The target was an antibiotic biosynthesis monooxygenase from Campylobacterales, or possibly one domain of it. The site was a mostly helical surface that mixed hydrophobic side chains with acids, histidines and an arginine, and the binder was a 123-residue nanobody.

Target sequence: MEITKKVVFIAKDDCVQELKDLLITMVAASRAEAGCSLYNIYQLTEKPTEFTVLETWENADFLKAHGQSDHYNHYKANFEQYTADKYKDDMTILA

Starting nanobody: QVQLVESGGGLVQAGGSLRLSCAASGSISNILAMGWYRQAPGKERELVAAITSYGLALYADSVKGRFTISRDNAKNTVYLQMNSLKPEDTAVYYCNFLVLEEVGGGTDYDDYWGKGTPVTVSS

This is the structural model for those sequences.
């Protein structure tokens, strides 16, 4: 079944551009993966240190493959140095 | 209407080099990232390299150390220098621009794709 996630990143105060840049590397590559039906990144207008990723995968196998991708591994190896806090929520698509 | 045009593909012997270019055919602003993808027959399209507007580059593991992505912001052009080519690099290579556009009182991302340039590496 489809899996939708919201992932929130809070950048360290002096790393906003670095985190933004890193997360941008994920967008086109993730959208190009089989089974990716949504991959968008947002920066909060009033809180520019805060970013939200919304992603939808057609099933758990495609999400697993995403977690094994080169772009995911690059992101995973680098994001903590720029990130003050991170949390995730699983979501159900209503419309 | 913006179109992306790839060039520089062709036939090359293993161990050789090619330089791919991709430019937009119209006015385009707010480019967040540029990238190269490839698709071999019977395989899924895969990332080769991407570069952001601030110069952060990402490479697939299979091309690290052999390929270099670069960009010319004044020309809205992305390049891929491909060295030490292997038969496994044979594919159609596509460029991609990730653009931030204002839509209906907000912002959204839009992907622009080229039509592809074939690269064949003979043994």
């Amino acid at each position: 079944m489809e899996i939708t996630k919201k992932v929130v990143f809070i950048a360290k105060d002096d790393c906003v551009q670095e985190l933004k840049d890193l997360l941008i590397t994920m967008v086109a590559a993730s959208r190009a993966e089989a089974g990716c039906s949504l991959y968008n990144i947002y920066q909060l207008t009033e809180k520019p240190t805060e970013f939200t990723v919304l992603e939808t995968w057609e099933n758990a196998d495609f999400l697993k493959a995403h977690g094994q991708s080169d772009h995911y591994n690059h992101y995973k190896a680098n994001f903590e140095q720029y990130t003050a806090d991170k949390y995730k929520d699983d979501m159900t698509i209503l419309a | 209407q913006v179109q992306l045009v790839e060039s520089g593909g062709g036939l090359v012997q293993a161990g050789g080099s090619l330089r791919l270019s991709c430019a937009a055919s119209g006015s385009i602003s707010n480019i967040l990232a540029m990238g190269w993808y490839r698709q071999a027959p019977g395989k899924e399209r895969e990332l080769v390299a991407a570069i952001t507007s601030y110069g952060l580059a990402l490479y697939a593991d299979s091309v690290k150390g052999r390929f270099t992505i670069s960009r010319d912001n004044a020309k809205n052009t992305v390049y891929l220098q491909m060295n030490s080519l292997k038969p496994e690099d044979t594919a159609v290579y596509y460029c991609n621009f990730l653009v931030l556009e204002e839509v209906g009182g907000g912002t959204d991302y839009d992907d622009y794709w080229g039509k592809g340039t074939p690269v064949t590496v003979s043994s």

Nothing here was assayed: all structures and binding outcomes were computed predictions. Numbering runs sequentially along each chain, not by an antibody scheme, and substitutions always refer to the nanobody.

At the start, CDR2 lay against target Gln17, Asp21, Leu22, Thr25, His71 and His74, while CDR3 reached target Val27, Arg31 and Ile41. Framework Tyr37 and Leu47 covered a patch formed by target Ala28, Ala29 and Ala32. Each design was built on the current lead, meaning the best design up to that point.

## Design 1

Leu32Met + Asp108His + Tyr109Asp was evaluated first, and the result was a tighter predicted binder than the starting nanobody. In CDR1, Met32 settled against target Ile24, which leucine had only grazed. In CDR3, position 109 traded a hydrogen bond to the backbone of target Ile41 for a salt bridge with target Arg31. Asp108 had brushed target Asn40, whereas His108 found no steady partner. Better packing and the charge pair could both have helped, and all three substitutions were carried forward.

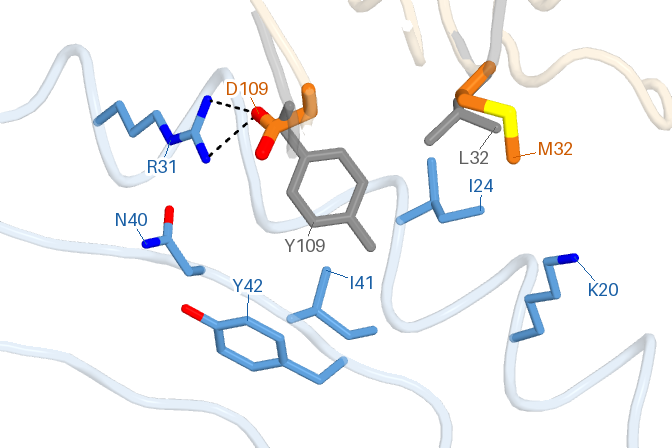
Tyr109Asp and Leu32Met near target Ile24, Arg31 and Ile41, with old side chains gray, new ones orange and target residues blue. Only one of the repeated predictions is pictured each time, with dashes for its possible hydrogen bonds; the text goes by what most predictions agree on, which may be fewer bonds.

## Design 2

Carrying Leu98Glu + Asp111Thr, the nanobody was predicted to bind far less readily than the current lead. In CDR3, Leu98 had rested on target Val27 and Asp111 had paired with target Arg31. The variant could not be placed reliably, so I can only infer a cost from putting a charge against valine, losing the salt bridge, or both.

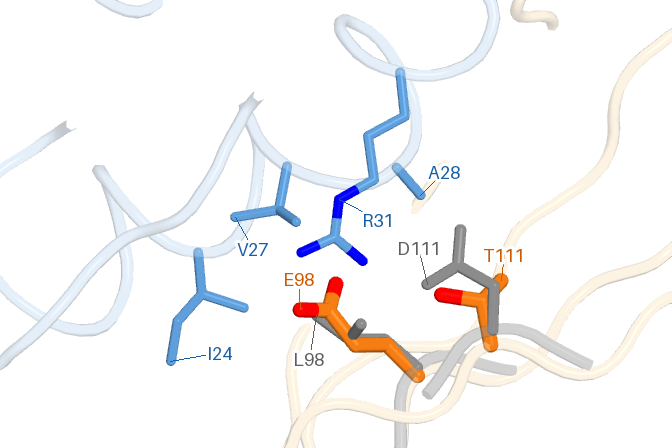
Leu98Glu and Asp111Thr overlaid on the earlier pose, near target Val27 and Arg31.

## Design 3

Relative to the current lead, Tyr54Ile + Leu56Val + Leu58Met made the predicted interaction much weaker, with no dependable binding mode. Tyr54 had touched target Gln17 and Asp21, Leu56 had spanned target Asp21, Leu22, Thr25 and His74, and Leu58 had met target His71 and His74. All three replacements were hydrophobic, suggesting that shape also mattered in CDR2.

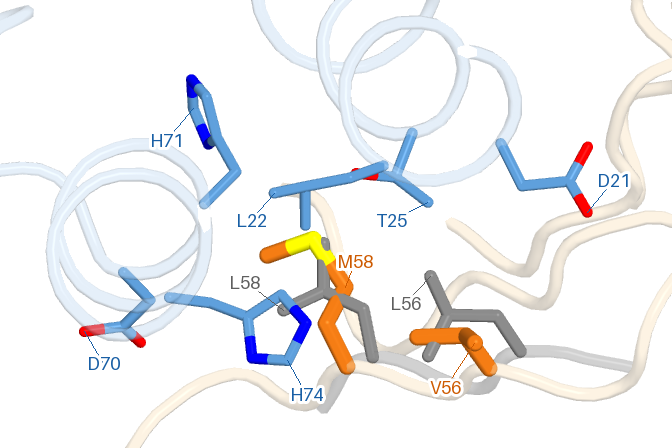
Leu58Met and Leu56Val beside target Leu22, Thr25, His71 and His74.

## Design 4

Introduced into the current lead, Thr52Arg + Tyr54Phe + Leu98Gly produced a large loss in predicted binding and left the pose uncertain. Thr52, in CDR2, had hydrogen-bonded to target Asp21. Arginine offered a complementary charge but may have been too bulky. Phenylalanine also lacked the tyrosine hydroxyl, and glycine removed the side chain covering target Val27.

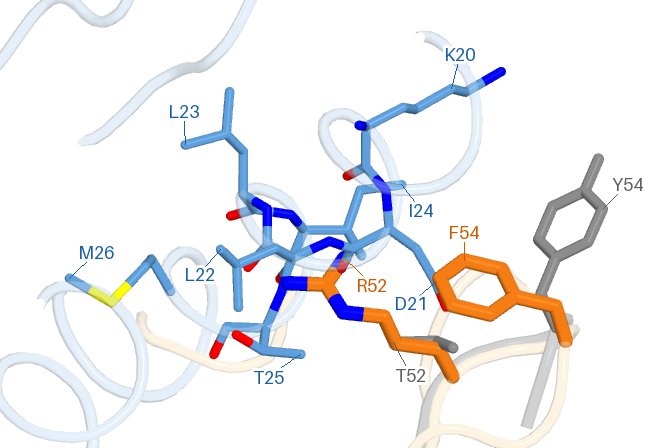
Thr52Arg and Tyr54Phe overlaid on the earlier pose, near target Asp21, Ile24 and Thr25.

## Design 5

For predicted binding, Leu58Gly was severely detrimental. This substitution alone removed the side chain lying against target His71 and His74, and no convincing complex remained. Lost packing was the likely cause, perhaps along with a floppier backbone.

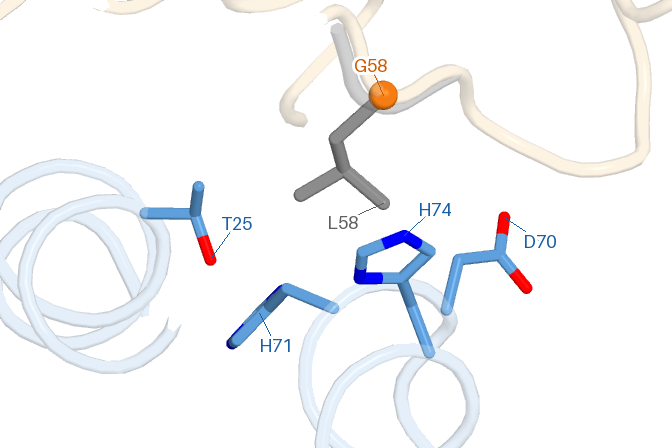
Leu58Gly overlaid on the earlier pose, beside target His71 and His74.

## Design 6

Next came Thr52Ala, which gave a far looser predicted binder than the current lead, without a settled pose. Alanine could not keep the hydrogen bond to target Asp21 and offered less surface to it. Since nothing else changed, threonine's hydroxyl, its branched shape or both probably mattered.

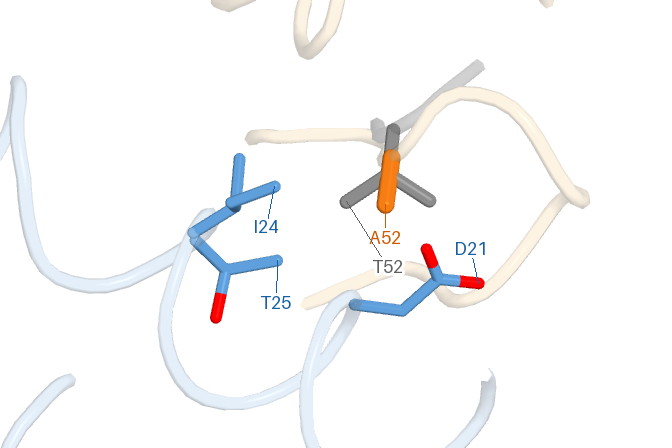
Thr52Ala beside target Asp21, Ile24 and Thr25.

## Design 7

With Tyr54Glu + Leu58Arg + Leu98Ile, the nanobody was expected to bind much less readily than the current lead. Its new contacts could not be trusted, but glutamate may have been repelled by target Asp21, and arginine may have suited the target histidines poorly. The altered branching beside target Val27 could not be judged separately.

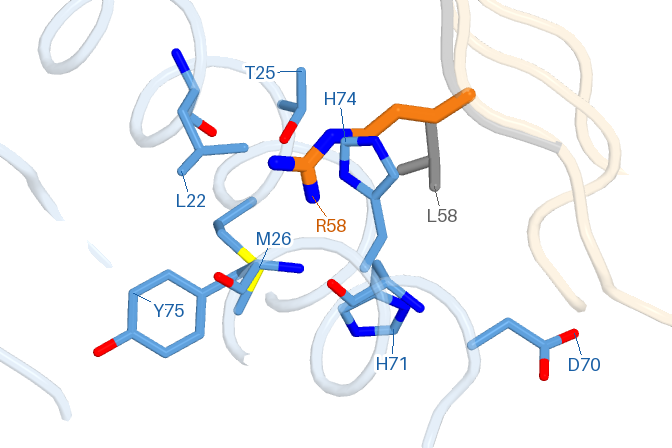
Leu58Arg overlaid on the earlier pose, near target Thr25, His71 and His74.

## Design 8

Compared with the current lead, Tyr54Lys + Tyr59Arg greatly weakened the modelled interaction and gave no reliable placement. Tyr54 had leaned on target Gln17 and Asp21, while Tyr59, also in CDR2, had only skimmed target Asp70. Positive charges near those acids looked reasonable, so the contacts did not readily explain the loss.

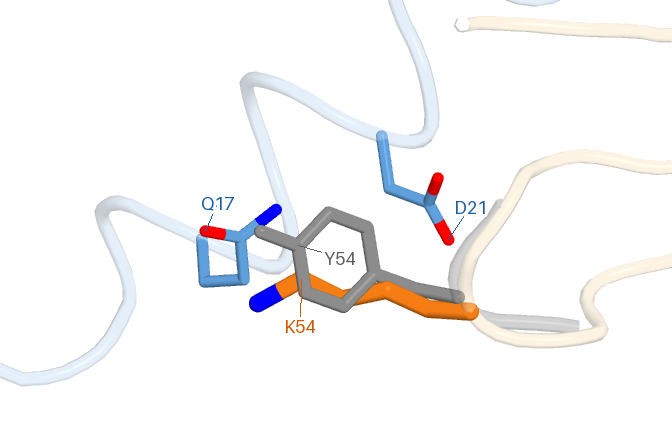
Tyr54Lys overlaid on the earlier pose, beside target Gln17 and Asp21.

## Design 9

Putting Thr52Leu + Tyr59Asn + Leu98Tyr into the current lead caused a steep loss in computed binding. The pose was unresolved, but leucine lacked the hydroxyl that had engaged target Asp21, and tyrosine may have crowded target Val27. The part played by Asn59 was unclear.

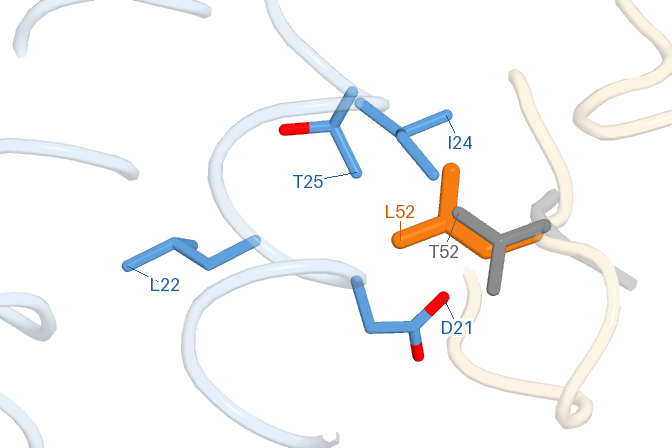
Thr52Leu overlaid on the earlier pose, near target Asp21 and Thr25.

## Design 10

Thr52Lys + Tyr54Asn + Asp111Phe was highly detrimental to predicted binding, leaving no credible pose. It replaced the threonine bonded to target Asp21, the ring against target Gln17 and an acid paired with target Arg31. Given Design 6, losing Thr52 may have been enough.

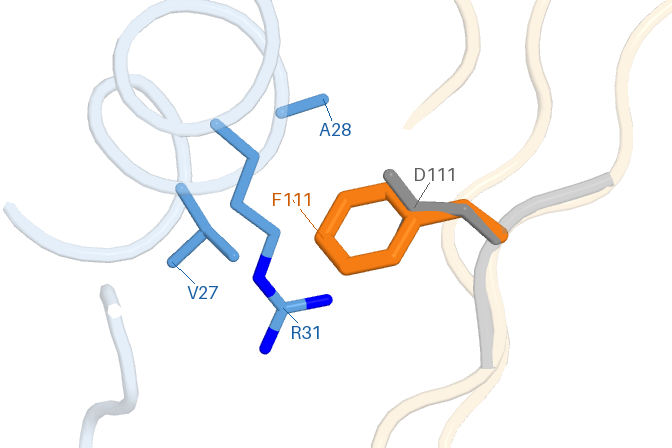
Asp111Phe overlaid on the earlier pose, near target Val27, Ala28 and Arg31.

## Design 11

When Tyr54Ala + Leu58Phe + Tyr59Phe was evaluated, the result was a much looser predicted binder than the current lead, with an uncertain orientation. Alanine removed most of the side chain facing target Gln17 and Asp21, and a rigid ring at 58 may have fitted poorly against the target histidines. Position 59 lost only a hydroxyl.

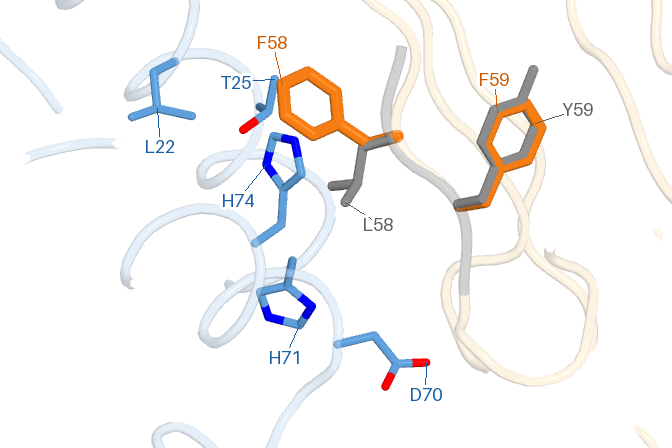
Leu58Phe and Tyr59Phe overlaid on the earlier pose, near target Asp70, His71 and His74.

## Design 12

Bearing Met32Leu + Asn96Val, the nanobody was predicted to bind far less readily than the current lead and had no well-defined pose. Reverting Met32 probably gave up packing on target Ile24. Asn96, in CDR3, had scarcely reached target Ala28, though it might have supported the loop's shape.

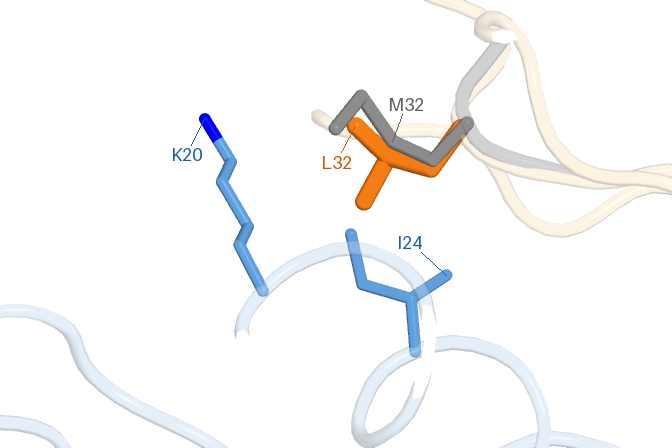
Met32Leu beside target Lys20 and Ile24.

## Design 13

Relative to the current lead, still Design 1, Tyr54Arg + Leu58Ile made the predicted interaction stronger. Arg54 kept the contacts with target Gln17 and Asp21 and added a salt bridge to target Glu18. Ile58 held both target histidines and also reached target Thr25, plausibly because it branches closer to the backbone. Both substitutions were carried forward, though neither could be credited alone. Lysine at 54 had been part of a losing pair, so positive charge there was no guarantee.

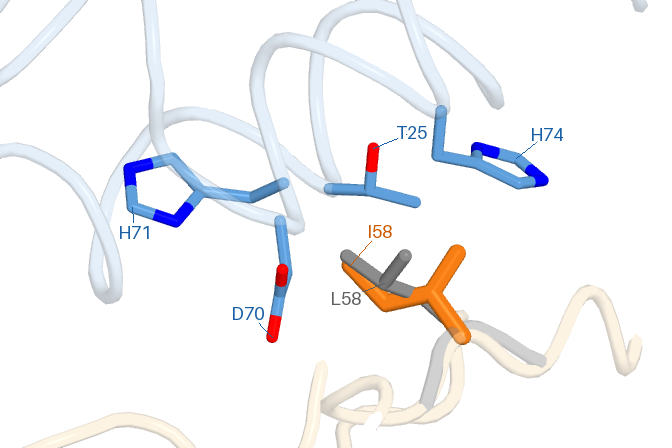
Leu58Ile beside target Thr25, His71 and His74.

## Design 14

Introduced into the current lead, Asp111Met produced a gain in predicted binding and was kept. A salt bridge with target Arg31 gave way to packing against target Ala28 and Arg31. Binder Asp109 still paired with that arginine, so a flexible nonpolar side chain was probably worth more than a second acid. In this model, binder Arg54 retained only its contact with target Asp21.

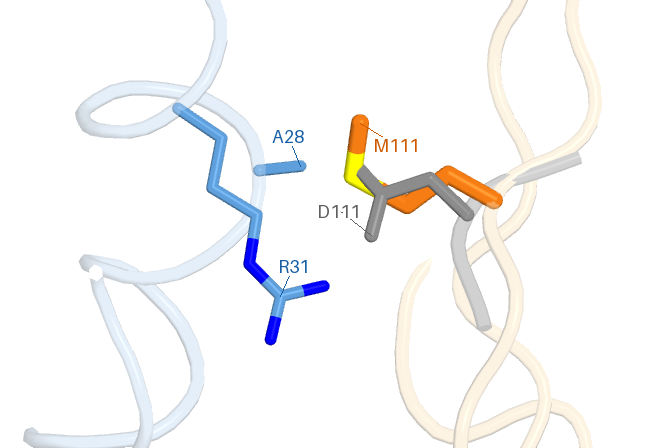
Asp111Met beside target Ala28 and Arg31.

## Design 15

For predicted binding, Arg54Tyr + Ile58Leu + Met111Glu was detrimental compared with the current lead. Tyr54 regained target Gln17, but Leu58 lost target Thr25. Glu111 touched only target Ala28 and, despite its charge, formed no salt bridge with target Arg31. The lost packing at either position could have contributed.

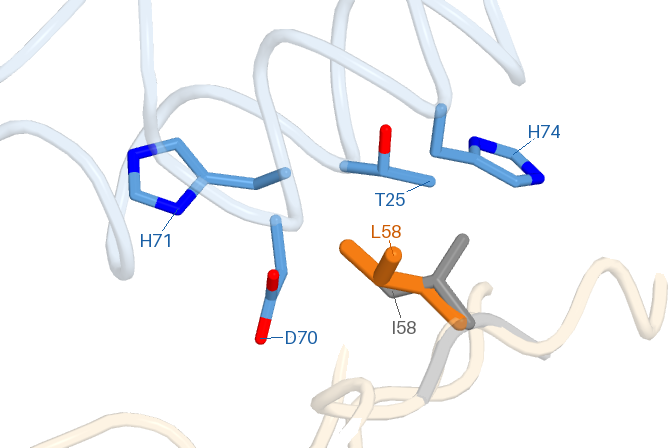
Ile58Leu beside target Thr25, His71 and His74.

## Design 16

The pair under evaluation was Thr52Asn + Asp109Pro, and it gave a far looser predicted binder than the current lead, with no trustworthy pose. Asparagine, though polar, may not have matched threonine's geometry at target Asp21. Proline removed the remaining acid paired with target Arg31 and may have distorted CDR3.

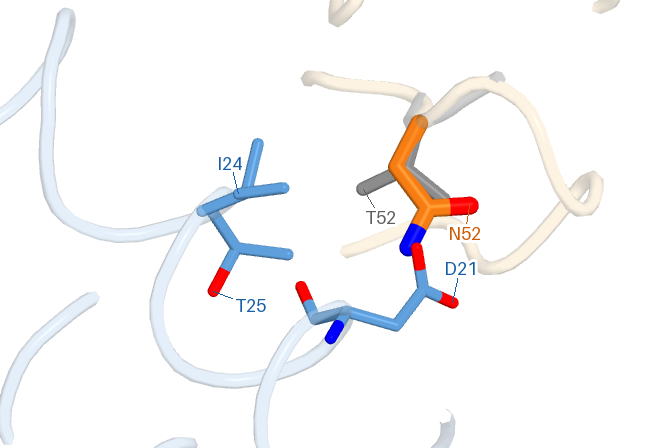
Thr52Asn overlaid on the earlier pose, near target Asp21, Ile24 and Thr25.

## What the predictions favored

Design 14 was the best overall and was predicted to bind far better than the start. It carried Leu32Met + Tyr54Arg + Leu58Ile + Asp108His + Tyr109Asp + Asp111Met.

Final sequence: QVQLVESGGGLVQAGGSLRLSCAASGSISNIMAMGWYRQAPGKERELVAAITSRGLAIYADSVKGRFTISRDNAKNTVYLQMNSLKPEDTAVYYCNFLVLEEVGGGTHDDMYWGKGTPVTVSS

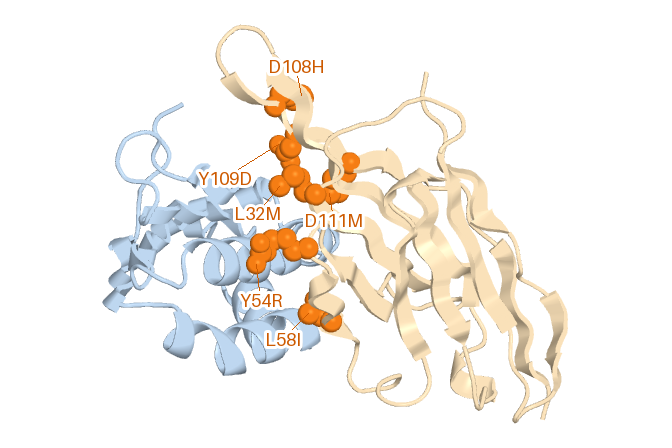
The final complex, with the target pale blue, the binder pale orange and side chains that differ from the start as orange spheres.

The clearest preferences came from single substitutions: threonine at binder position 52 to hydrogen-bond with target Asp21, a packing side chain at 58 against target His71 and His74, and methionine over aspartate at 111 beside target Ala28 and Arg31. Combined substitutions supported, less directly, binder Ile58 reaching target Thr25, Met32 on target Ile24, Arg54 along target Asp21 and Asp109 paired with target Arg31.

Binder Leu56 and Leu98 supplied further hydrophobic contact, around target Leu22 and Val27 respectively. Framework Tyr37 and Leu47 covered the target's alanine patch, and framework Asp61 made a backbone hydrogen bond with target Asp70 despite their like charges. These three framework residues were never varied.

Overall, the predictions favored closely fitted aliphatic side chains around a few well-placed polar contacts. They argued against replacing Thr52 or stripping position 58 to glycine and, more tentatively, against ringed or charged residues at 58 and 98.